User: The target is a RidA family protein from Hyphomicrobiales: MNIQRINTRNLPHRGDSVTWNGCVHLSGIMPSDETVSIAEQTADVLREIEAQLANAGTSKAALISATVWLADLDRDFEGFNAVWRGWVDRDNLPARACVQAKLHGKGLLEIAAIAATPPV

The starting nanobody, numbered sequentially along its chain, is: QVQLQESGGGLVQAGGSLRLSCAVSGSDFSKNSYGWYRQAPGKQREFVASIFRSGRTIYRDSVKGRFTISRDNAKNTVYLQMNSLKPEDTAVYYCNAEVPIDPSGRIYKDYWGQGTQVTVSS

Predicted starting complex, target first:
């Protein structure tokens, strides 16, 4: 059983990603600047998702699922979704859930993603 | 069936203005949400502005105060007024429509235009 782990952010309690059985699992990604709009926070999280997928040898074209947590669903769903729709690979849409949750800190969103590894 | 046609792009000097138009056909215009997105060479497409069915608008922070999204239900047209243009605004601009297929608006279809080039010279 071959498990590949990436921790370029050097966090003591979780990695960037874990790859096993053809799937790359990203840790939840939160915005780096909690003071900007939902549009900017979403764009920031999506850029980091792409960077982490690239580090694991894959891309958003291989996304399988995305779980989106919004701190305030009623206020921020439309703004989040507008940014998401401009970013997502239209030919390779992932499964997605977008729900409200109390988030740690003051960020407006967090996303956990799973992608396939590219074929050999 | 649903079609979006952008127009109004072109070459403009920094500090100038342009108004983009997006003509919409094949749906009930007033029931849709609309957005503008842009893609610069070598970059991924990015969100610029949206106007939702409710009339609420949202902008990326870098264009807020300079760009205005609006719609004219009588003309079935979405606009993006771009003022104080900067070279970093250079991109192909795409109109997007989110067309609900259920009464609650939770399920929708997504439509895109072919884009219009905006070039801002310094």
């Amino acid at each position: 059983m071959n498990i590949q782990r990436i921790n370029t952010r050097n966090l003591p309690h979780r990695g960037d990603s874990v790859t096993w059985n053809g799937c790359v699992h990203l840790s939840g990604i939160m915005p780096s600047d909690e003071t900007v709009s939902i549009a900017e926070q979403t764009a920031d999280v999506l850029r980091e998702i792409e960077a982490q997928l690239a580090n694991a040898g894959t891309s958003k074209a291989a996304l399988i699922s995305a779980t989106v947590w919004l701190a305030d669903l009623d206020r921020d769903f439309e703004g989040f979704n507008a940014v998401w729709r401009g970013w997502v690979d239209r030919d390779n849409l992932p499964a997605r859930a977008c729900v409200q949750a109390k988030l740690h800190g003051k960020g407006l969103l967090e996303i956990a993603a799973i992608a396939a590894t590219p074929p050999v | 069936q649903v079609q979006l046609q952008e127009s109004g792009g072109g070459l403009v000097q920094a500090g100038g203005s342009l108004r983009l138009s997006c003509a919409v056909s094949g749906s009930d215009f007033s029931k849709n949400s609309y957005g503008w997105y842009r893609q610069a060479p070598g970059k991924q497409r990015e969100f610029v502005a949206s106007i939702f069915r409710s009339g609420r608008t949202i902008y990326r922070d870098s264009v807020k105060g300079r760009f205005t999204i609006s719609r004219d239900n009588a003309k079935n047209t979405v606009y993006l007024q771009m003022n104080s243009l900067k070279p970093e605004d250079t991109a192909v601009y795409y109109c997007n429509a989110e067309v609900p297929i259920d009464p609650s608006g939770r399920i929708y279809k997504d439509y895109w235009g072919q884009g219009t080039q905006v070039t801002v010279s310094s």

All structures here are computed, and every verdict on binding comes from assessing those modelled interfaces rather than from measurement.

What happens with S50F and F52M together in the nanobody's CDR2?

Expert: This candidate is predicted to bind far worse. S50 only grazes the target's helix residue A82, whereas F50 rests against it, and M52 lies against target E78 as F52 does. Crowding at 50 or losing the flat ring at 52 could be responsible, but the two cannot be separated. The starting design remains the parent sequence.

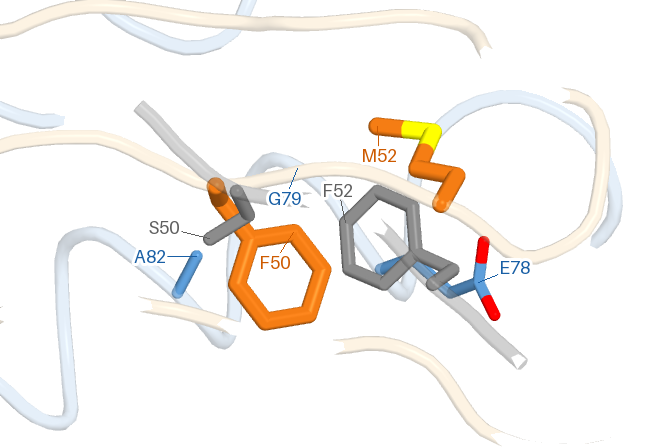
S50F and F52M near target E78, G79 and A82, with old side chains in gray, new ones in orange and target residues in blue. The close-ups each come from a single predicted structure, whose polar contacts are dashed; the text follows the consensus of the predictions, so the two can differ.

User: What about R56F, also in CDR2?

Expert: Predicted affinity decreases sharply. R56 forms a salt bridge with target E78 and a hydrogen bond to the backbone of target R75. Phenylalanine can supply neither, which probably explains why the candidate has no reliable modelled placement on the target.

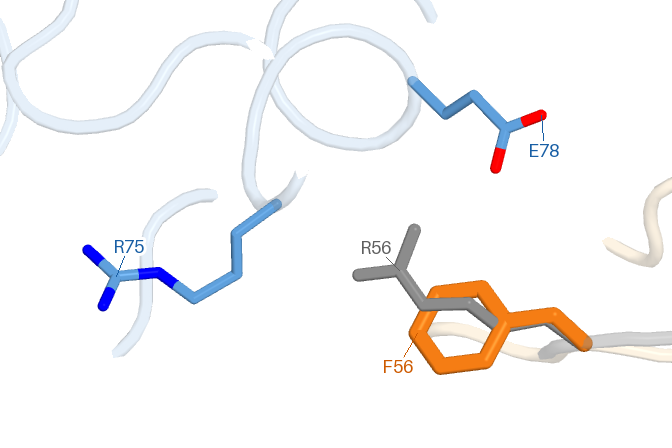
R56F laid onto the earlier design's pose, near target R75 and E78.

User: And E98V with R106W in CDR3?

Expert: The pair is predicted to be advantageous. V98 gives up the glutamate's salt bridge to target R85 but still lies against that arginine, whose long side chain offers a partly nonpolar surface. Position 106 makes no consistent contact before or after. Binder N96 loses its hydrogen bond to R85, and binder D110 trades its salt bridge with R85 for close packing. Neither substitution can be credited alone, and both enter the parent sequence.

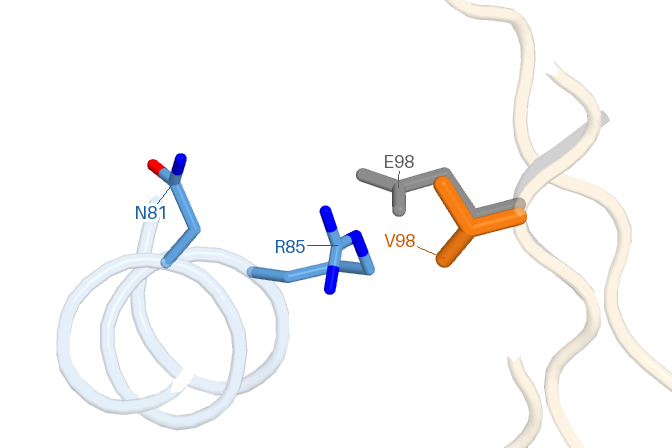
E98V beside target N81 and R85.

User: How does I101L in CDR3 fare?

Expert: It is predicted to bind better. Neither isoleucine nor leucine holds a lasting contact with the target, so the effect may be indirect, perhaps through loop shape. Elsewhere, binder D110 regains its salt bridge to target R85 and framework R60 settles against target E40, while framework D61 loses a hydrogen bond to target S37. L101 is carried forward.

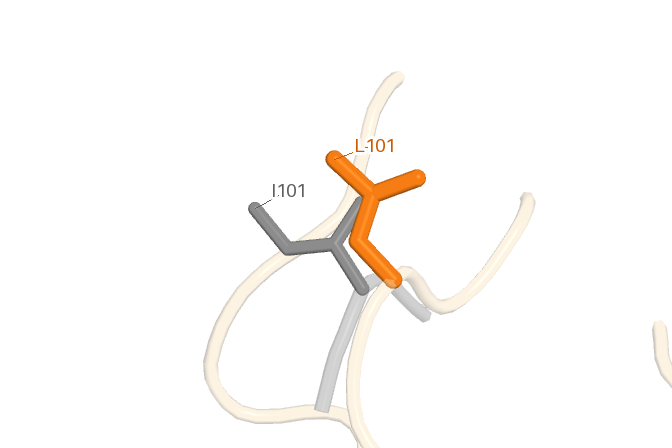
I101L, with no target residue near enough to be drawn.

User: What do S50N in CDR2 and Y108Q in CDR3 do?

Expert: They are predicted to weaken binding greatly. N50 presses on target A82 more than serine does, while Q108 loses the tyrosine's light touch on target N81 and R85. Binder D61 recovers its bond to target S37, but the salt bridge from binder D110 to R85 disappears. Both enlargements at 50 accompany large losses, hinting at limited room, though neither is tested alone.

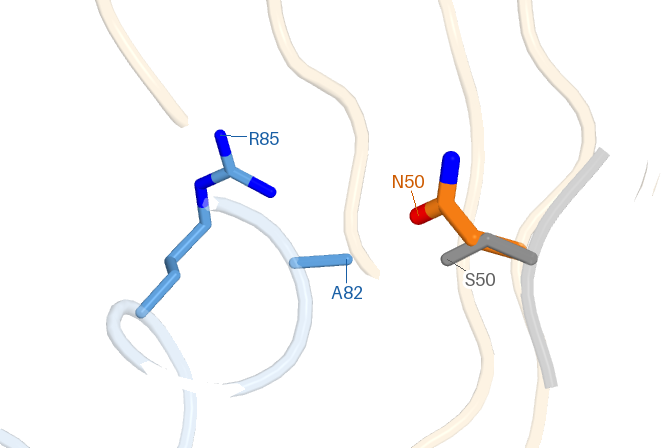
S50N near target A82 and R85.

User: What about F52Y in CDR2 with N96D in CDR3?

Expert: This is a poorer predicted binder than the parent sequence. Y52 stays against target E78 and adds hydrogen bonds to the backbone of E78 and G79. D96 forms a salt bridge with target R85, which N96 only brushes, and framework Y37 also bonds to R85. However, binder R56 loses its salt bridge to E78, and binder V98 and D110 no longer rest on R85. The new polar contacts seem to displace more useful ones.

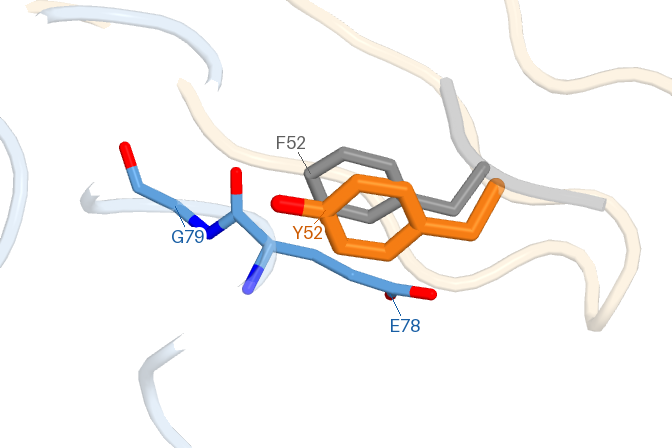
F52Y beside target E78 and G79.

User: And F52Y with D110V in CDR3?

Expert: The combination is predicted to be severely damaging. In the parent sequence, F52 sits on target E78, while D110 lies against target R85 and forms salt bridges with it and with the loop residue R90. Valine removes the negative charge between these arginines, a plausible cause, though Y52 may contribute. The candidate's position is too uncertain to assign new contacts.

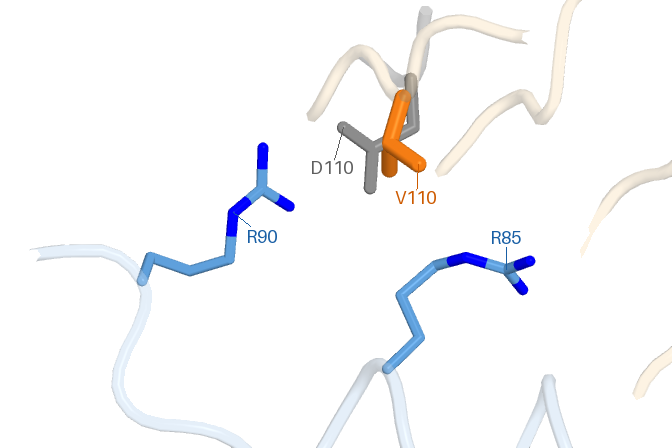
D110V laid onto the earlier design's pose, near target R85 and R90.

User: What does K109L in CDR3 do?

Expert: Predicted affinity increases. Neither side chain consistently reaches the target, so contacts do not explain the gain. Removing a positive charge from a loop that faces target arginines might help, but that is conjecture. L109 joins V98, L101 and W106 in the parent sequence.

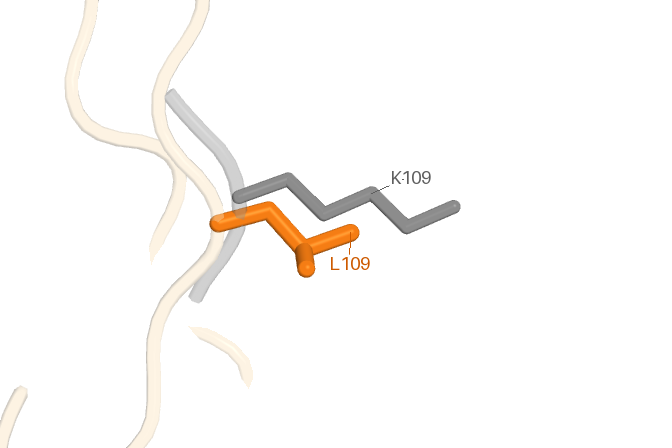
K109L, with no target residue close enough to be shown.

User: How does F52Q do by itself?

Expert: It is predicted to bind worse. Q52 remains against target E78 and adds a hydrogen bond to it, while binder I58 loses its packing against target A39. The flat, nonpolar phenylalanine ring appears to be worth more here than a hydrogen bond, perhaps because it also helps position its neighbors.

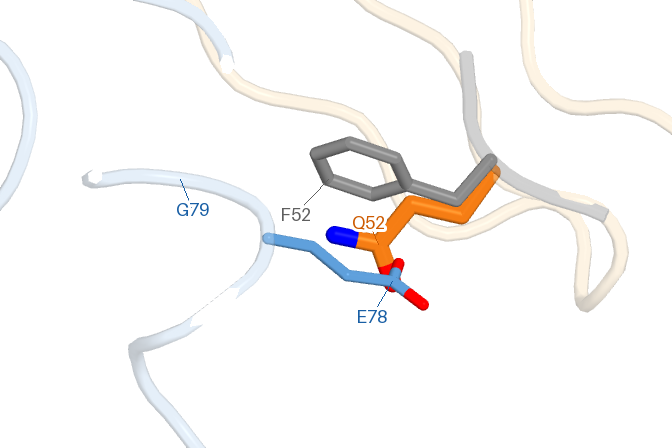
F52Q beside target E78 and G79.

User: What about R56G together with D110L?

Expert: Predicted affinity falls steeply. Glycine removes the side chain that pairs with target E78, and leucine cannot replace the aspartate's attraction to target R85 and R90. With charge pairing removed in both CDR2 and CDR3, no dependable bound arrangement emerges, and either loss could be enough.

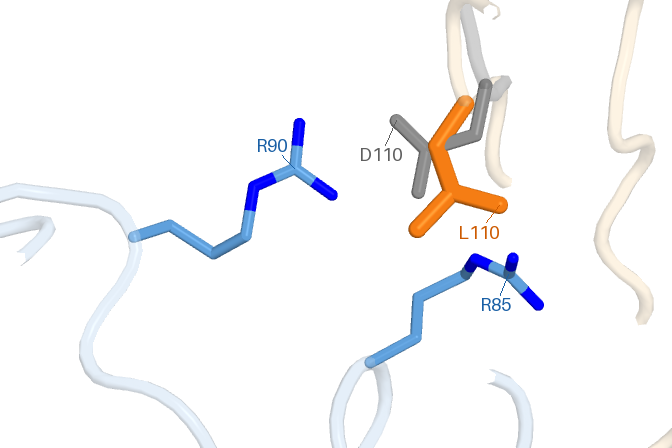
D110L laid onto the earlier design's pose, near target R85 and R90.

User: And Y108F with D110N?

Expert: This candidate is a much poorer predicted binder. In the parent sequence, Y108 hydrogen-bonds to target N81 and lies along target R85. Phenylalanine keeps the ring without the hydroxyl, and asparagine keeps roughly the shape of D110 without its charge. The model cannot place the candidate with confidence, suggesting that shape alone is insufficient at one or both positions.

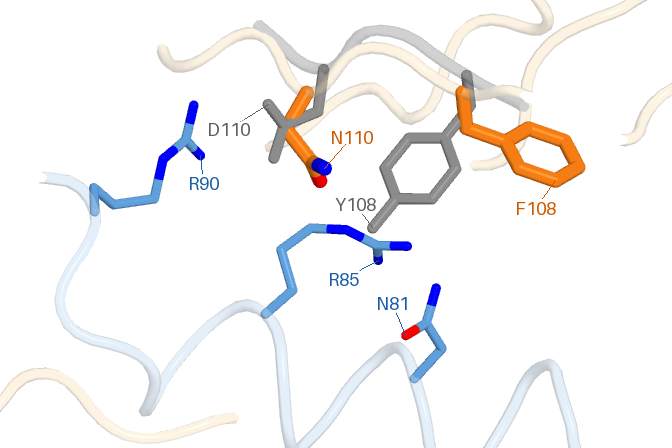
Y108F and D110N laid onto the earlier design's pose, near target N81, R85 and R90.

User: What happens with Y59I in CDR2?

Expert: It is predicted to be tolerated, with binding about unchanged. Y59 only skims target S37 and A39, and I59 skims just A39. Such a marginal contact probably leaves little to gain or lose. The parent sequence keeps Y59.

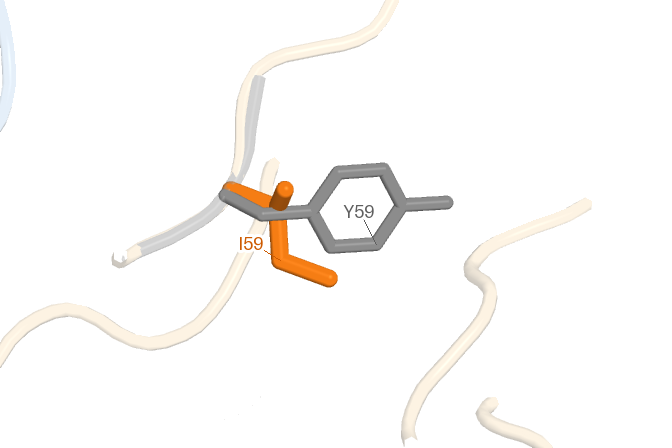
Y59I, with no target residue within drawing range.

User: What about R56Y with G105F in CDR3?

Expert: The pair is predicted to bind far worse. Tyrosine cannot reproduce the salt bridge from R56 to target E78. G105 lightly touches target F77, and phenylalanine there adds bulk and restricts the backbone. No trustworthy placement shows what either new ring does, but the loss of R56 is a likely contributor, since R56F alone is so costly.

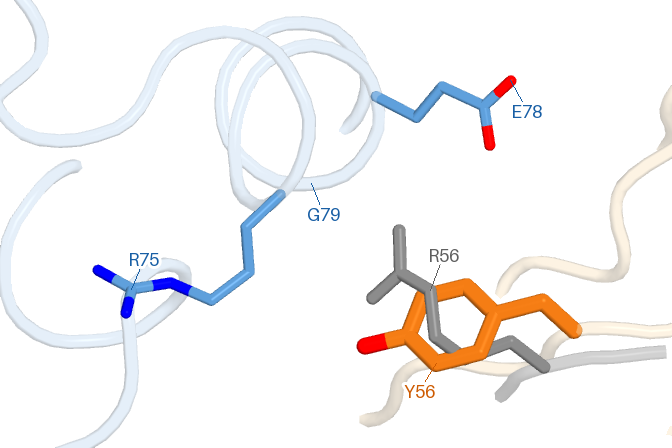
R56Y near target R75, E78 and G79.

User: How do Y108L and D110S fare?

Expert: They are predicted to be highly damaging. Leucine lacks the ring and hydroxyl with which Y108 engages target R85 and N81, and serine is shorter than D110 and has no charge to offer target R85 or R90. The bound arrangement becomes uncertain, plausibly because both changes loosen the hold on R85.

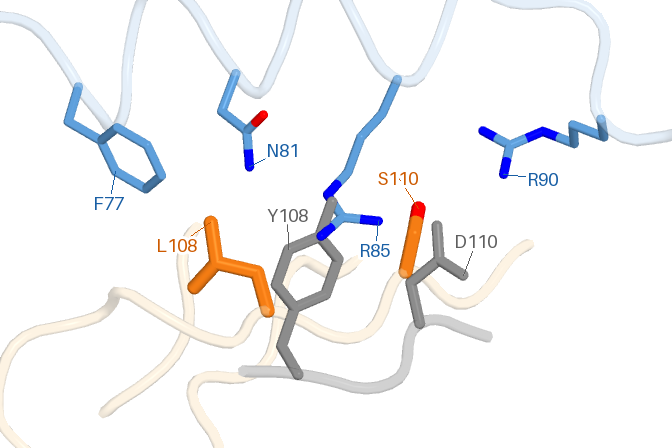
Y108L and D110S near target F77, N81, R85 and R90.

User: And F52K alone?

Expert: It is predicted to weaken binding substantially. K52 lies against target E78 and forms a salt bridge with it, and binder Y37 gains a hydrogen bond to target R85, but binder I58 again comes away from target A39. Binder R56 already pairs with E78, so another positive charge may add little while sacrificing the ring's fit.

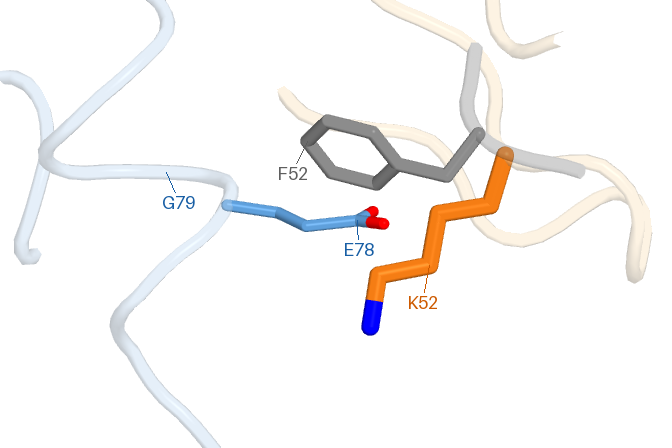
F52K beside target E78 and G79.

User: What does F52Y do with Y108I?

Expert: Predicted affinity decreases greatly. Position 52 gains a hydroxyl on the ring that meets target E78, while the branched isoleucine at 108 can neither hydrogen-bond to target N81 through its side chain nor offer target R85 a flat face. The complex is too poorly defined to read new contacts, and either substitution may contribute.

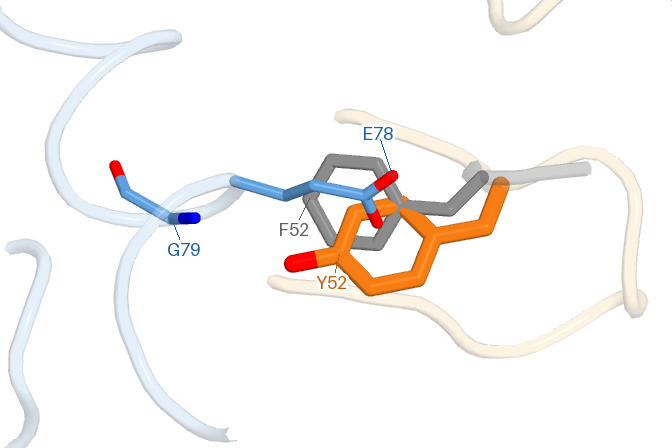
F52Y near target E78 and G79.

User: What about D110M alone?

Expert: This candidate is predicted to bind much worse. Methionine is flexible and could in principle lie along an arginine, but it cannot form the aspartate's salt bridges with target R85 and R90. This single change leaves the nanobody without a convincing placement, supporting the inference that negative charge matters at 110.

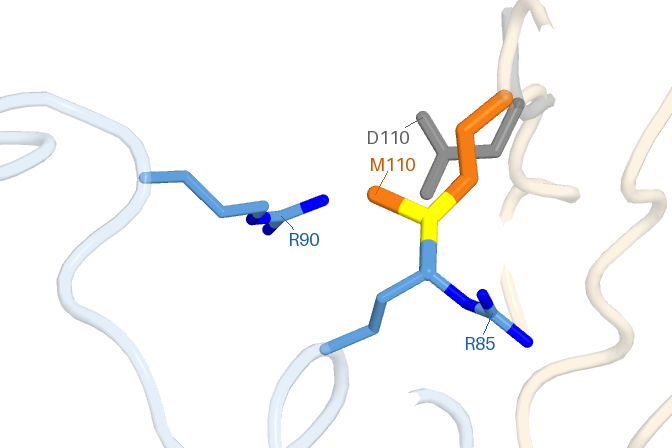
D110M near target R85 and R90.

User: And Y108Q with D110R?

Expert: The result is a far poorer predicted binder. Glutamine removes the ring that lies on target R85, and arginine replaces the aspartate's attraction to target R85 and R90 with likely repulsion. No reliable arrangement is found, so the share of each substitution is unknown.

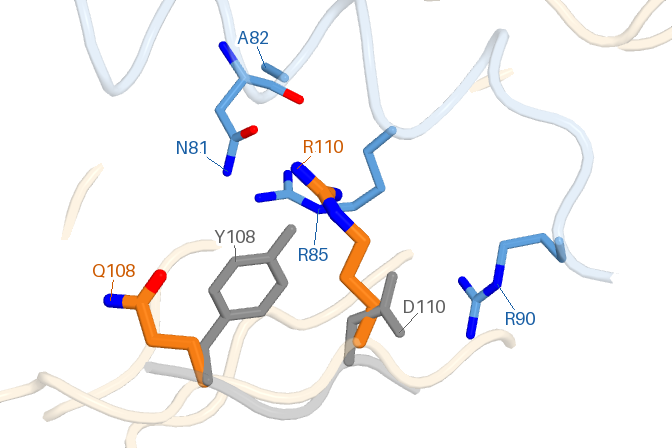
Y108Q and D110R laid onto the earlier design's pose, near target N81, A82, R85 and R90.

User: Which design comes out best overall?

Expert: The design carrying E98V, I101L, R106W and K109L, all in CDR3, is predicted to bind far better than the start. Its sequence is: QVQLQESGGGLVQAGGSLRLSCAVSGSDFSKNSYGWYRQAPGKQREFVASIFRSGRTIYRDSVKGRFTISRDNAKNTVYLQMNSLKPEDTAVYYCNAVVPLDPSGWIYLDYWGQGTQVTVSS

Its interface is confidently modelled. W106, which has no consistent contact when introduced, here rests against target F77 and the strand residue C98.

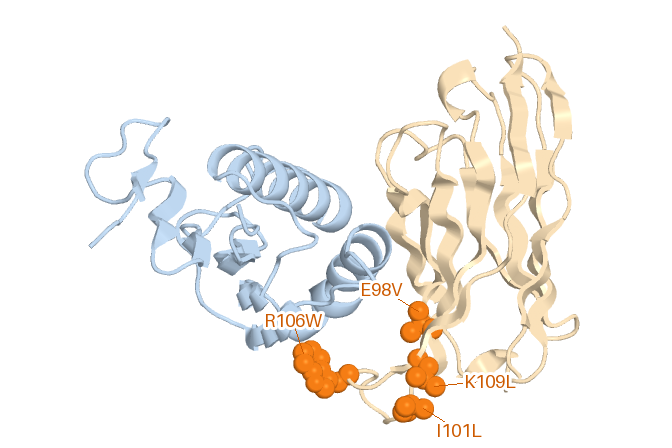
The whole final complex, with the target pale blue, the binder pale orange and side chains that differ from the start as orange spheres.

User: What does this target want from a binder?

Expert: The predictions favor complementary charges and close packing along the target helix that includes E78 and R85. Binder R56 supplies a positive charge for E78, and binder D110 a negative one for R85 and R90. Every candidate replacing either has a large predicted loss. Phenylalanine is favored at binder 52, against E78. Tyrosine at 108 and a small serine at 50 look worth keeping, although they are only changed alongside other residues.

Binder V98, Y108 and framework W112 pack around target R85. Other framework contacts, never varied here, complete the interface: aromatic Y37 and F47 cover target A82 and its neighbors, polar Q44 bonds to target E50 and K60, and R60 pairs with target E40.

The predicted gains come from hydrophobic substitutions in CDR3, some without direct contact, while binder 59 tolerates isoleucine. The predictions argue against neutralizing 56 or 110, reversing the charge at 110, or trading the ring at 52 for an extra hydrogen bond or salt bridge.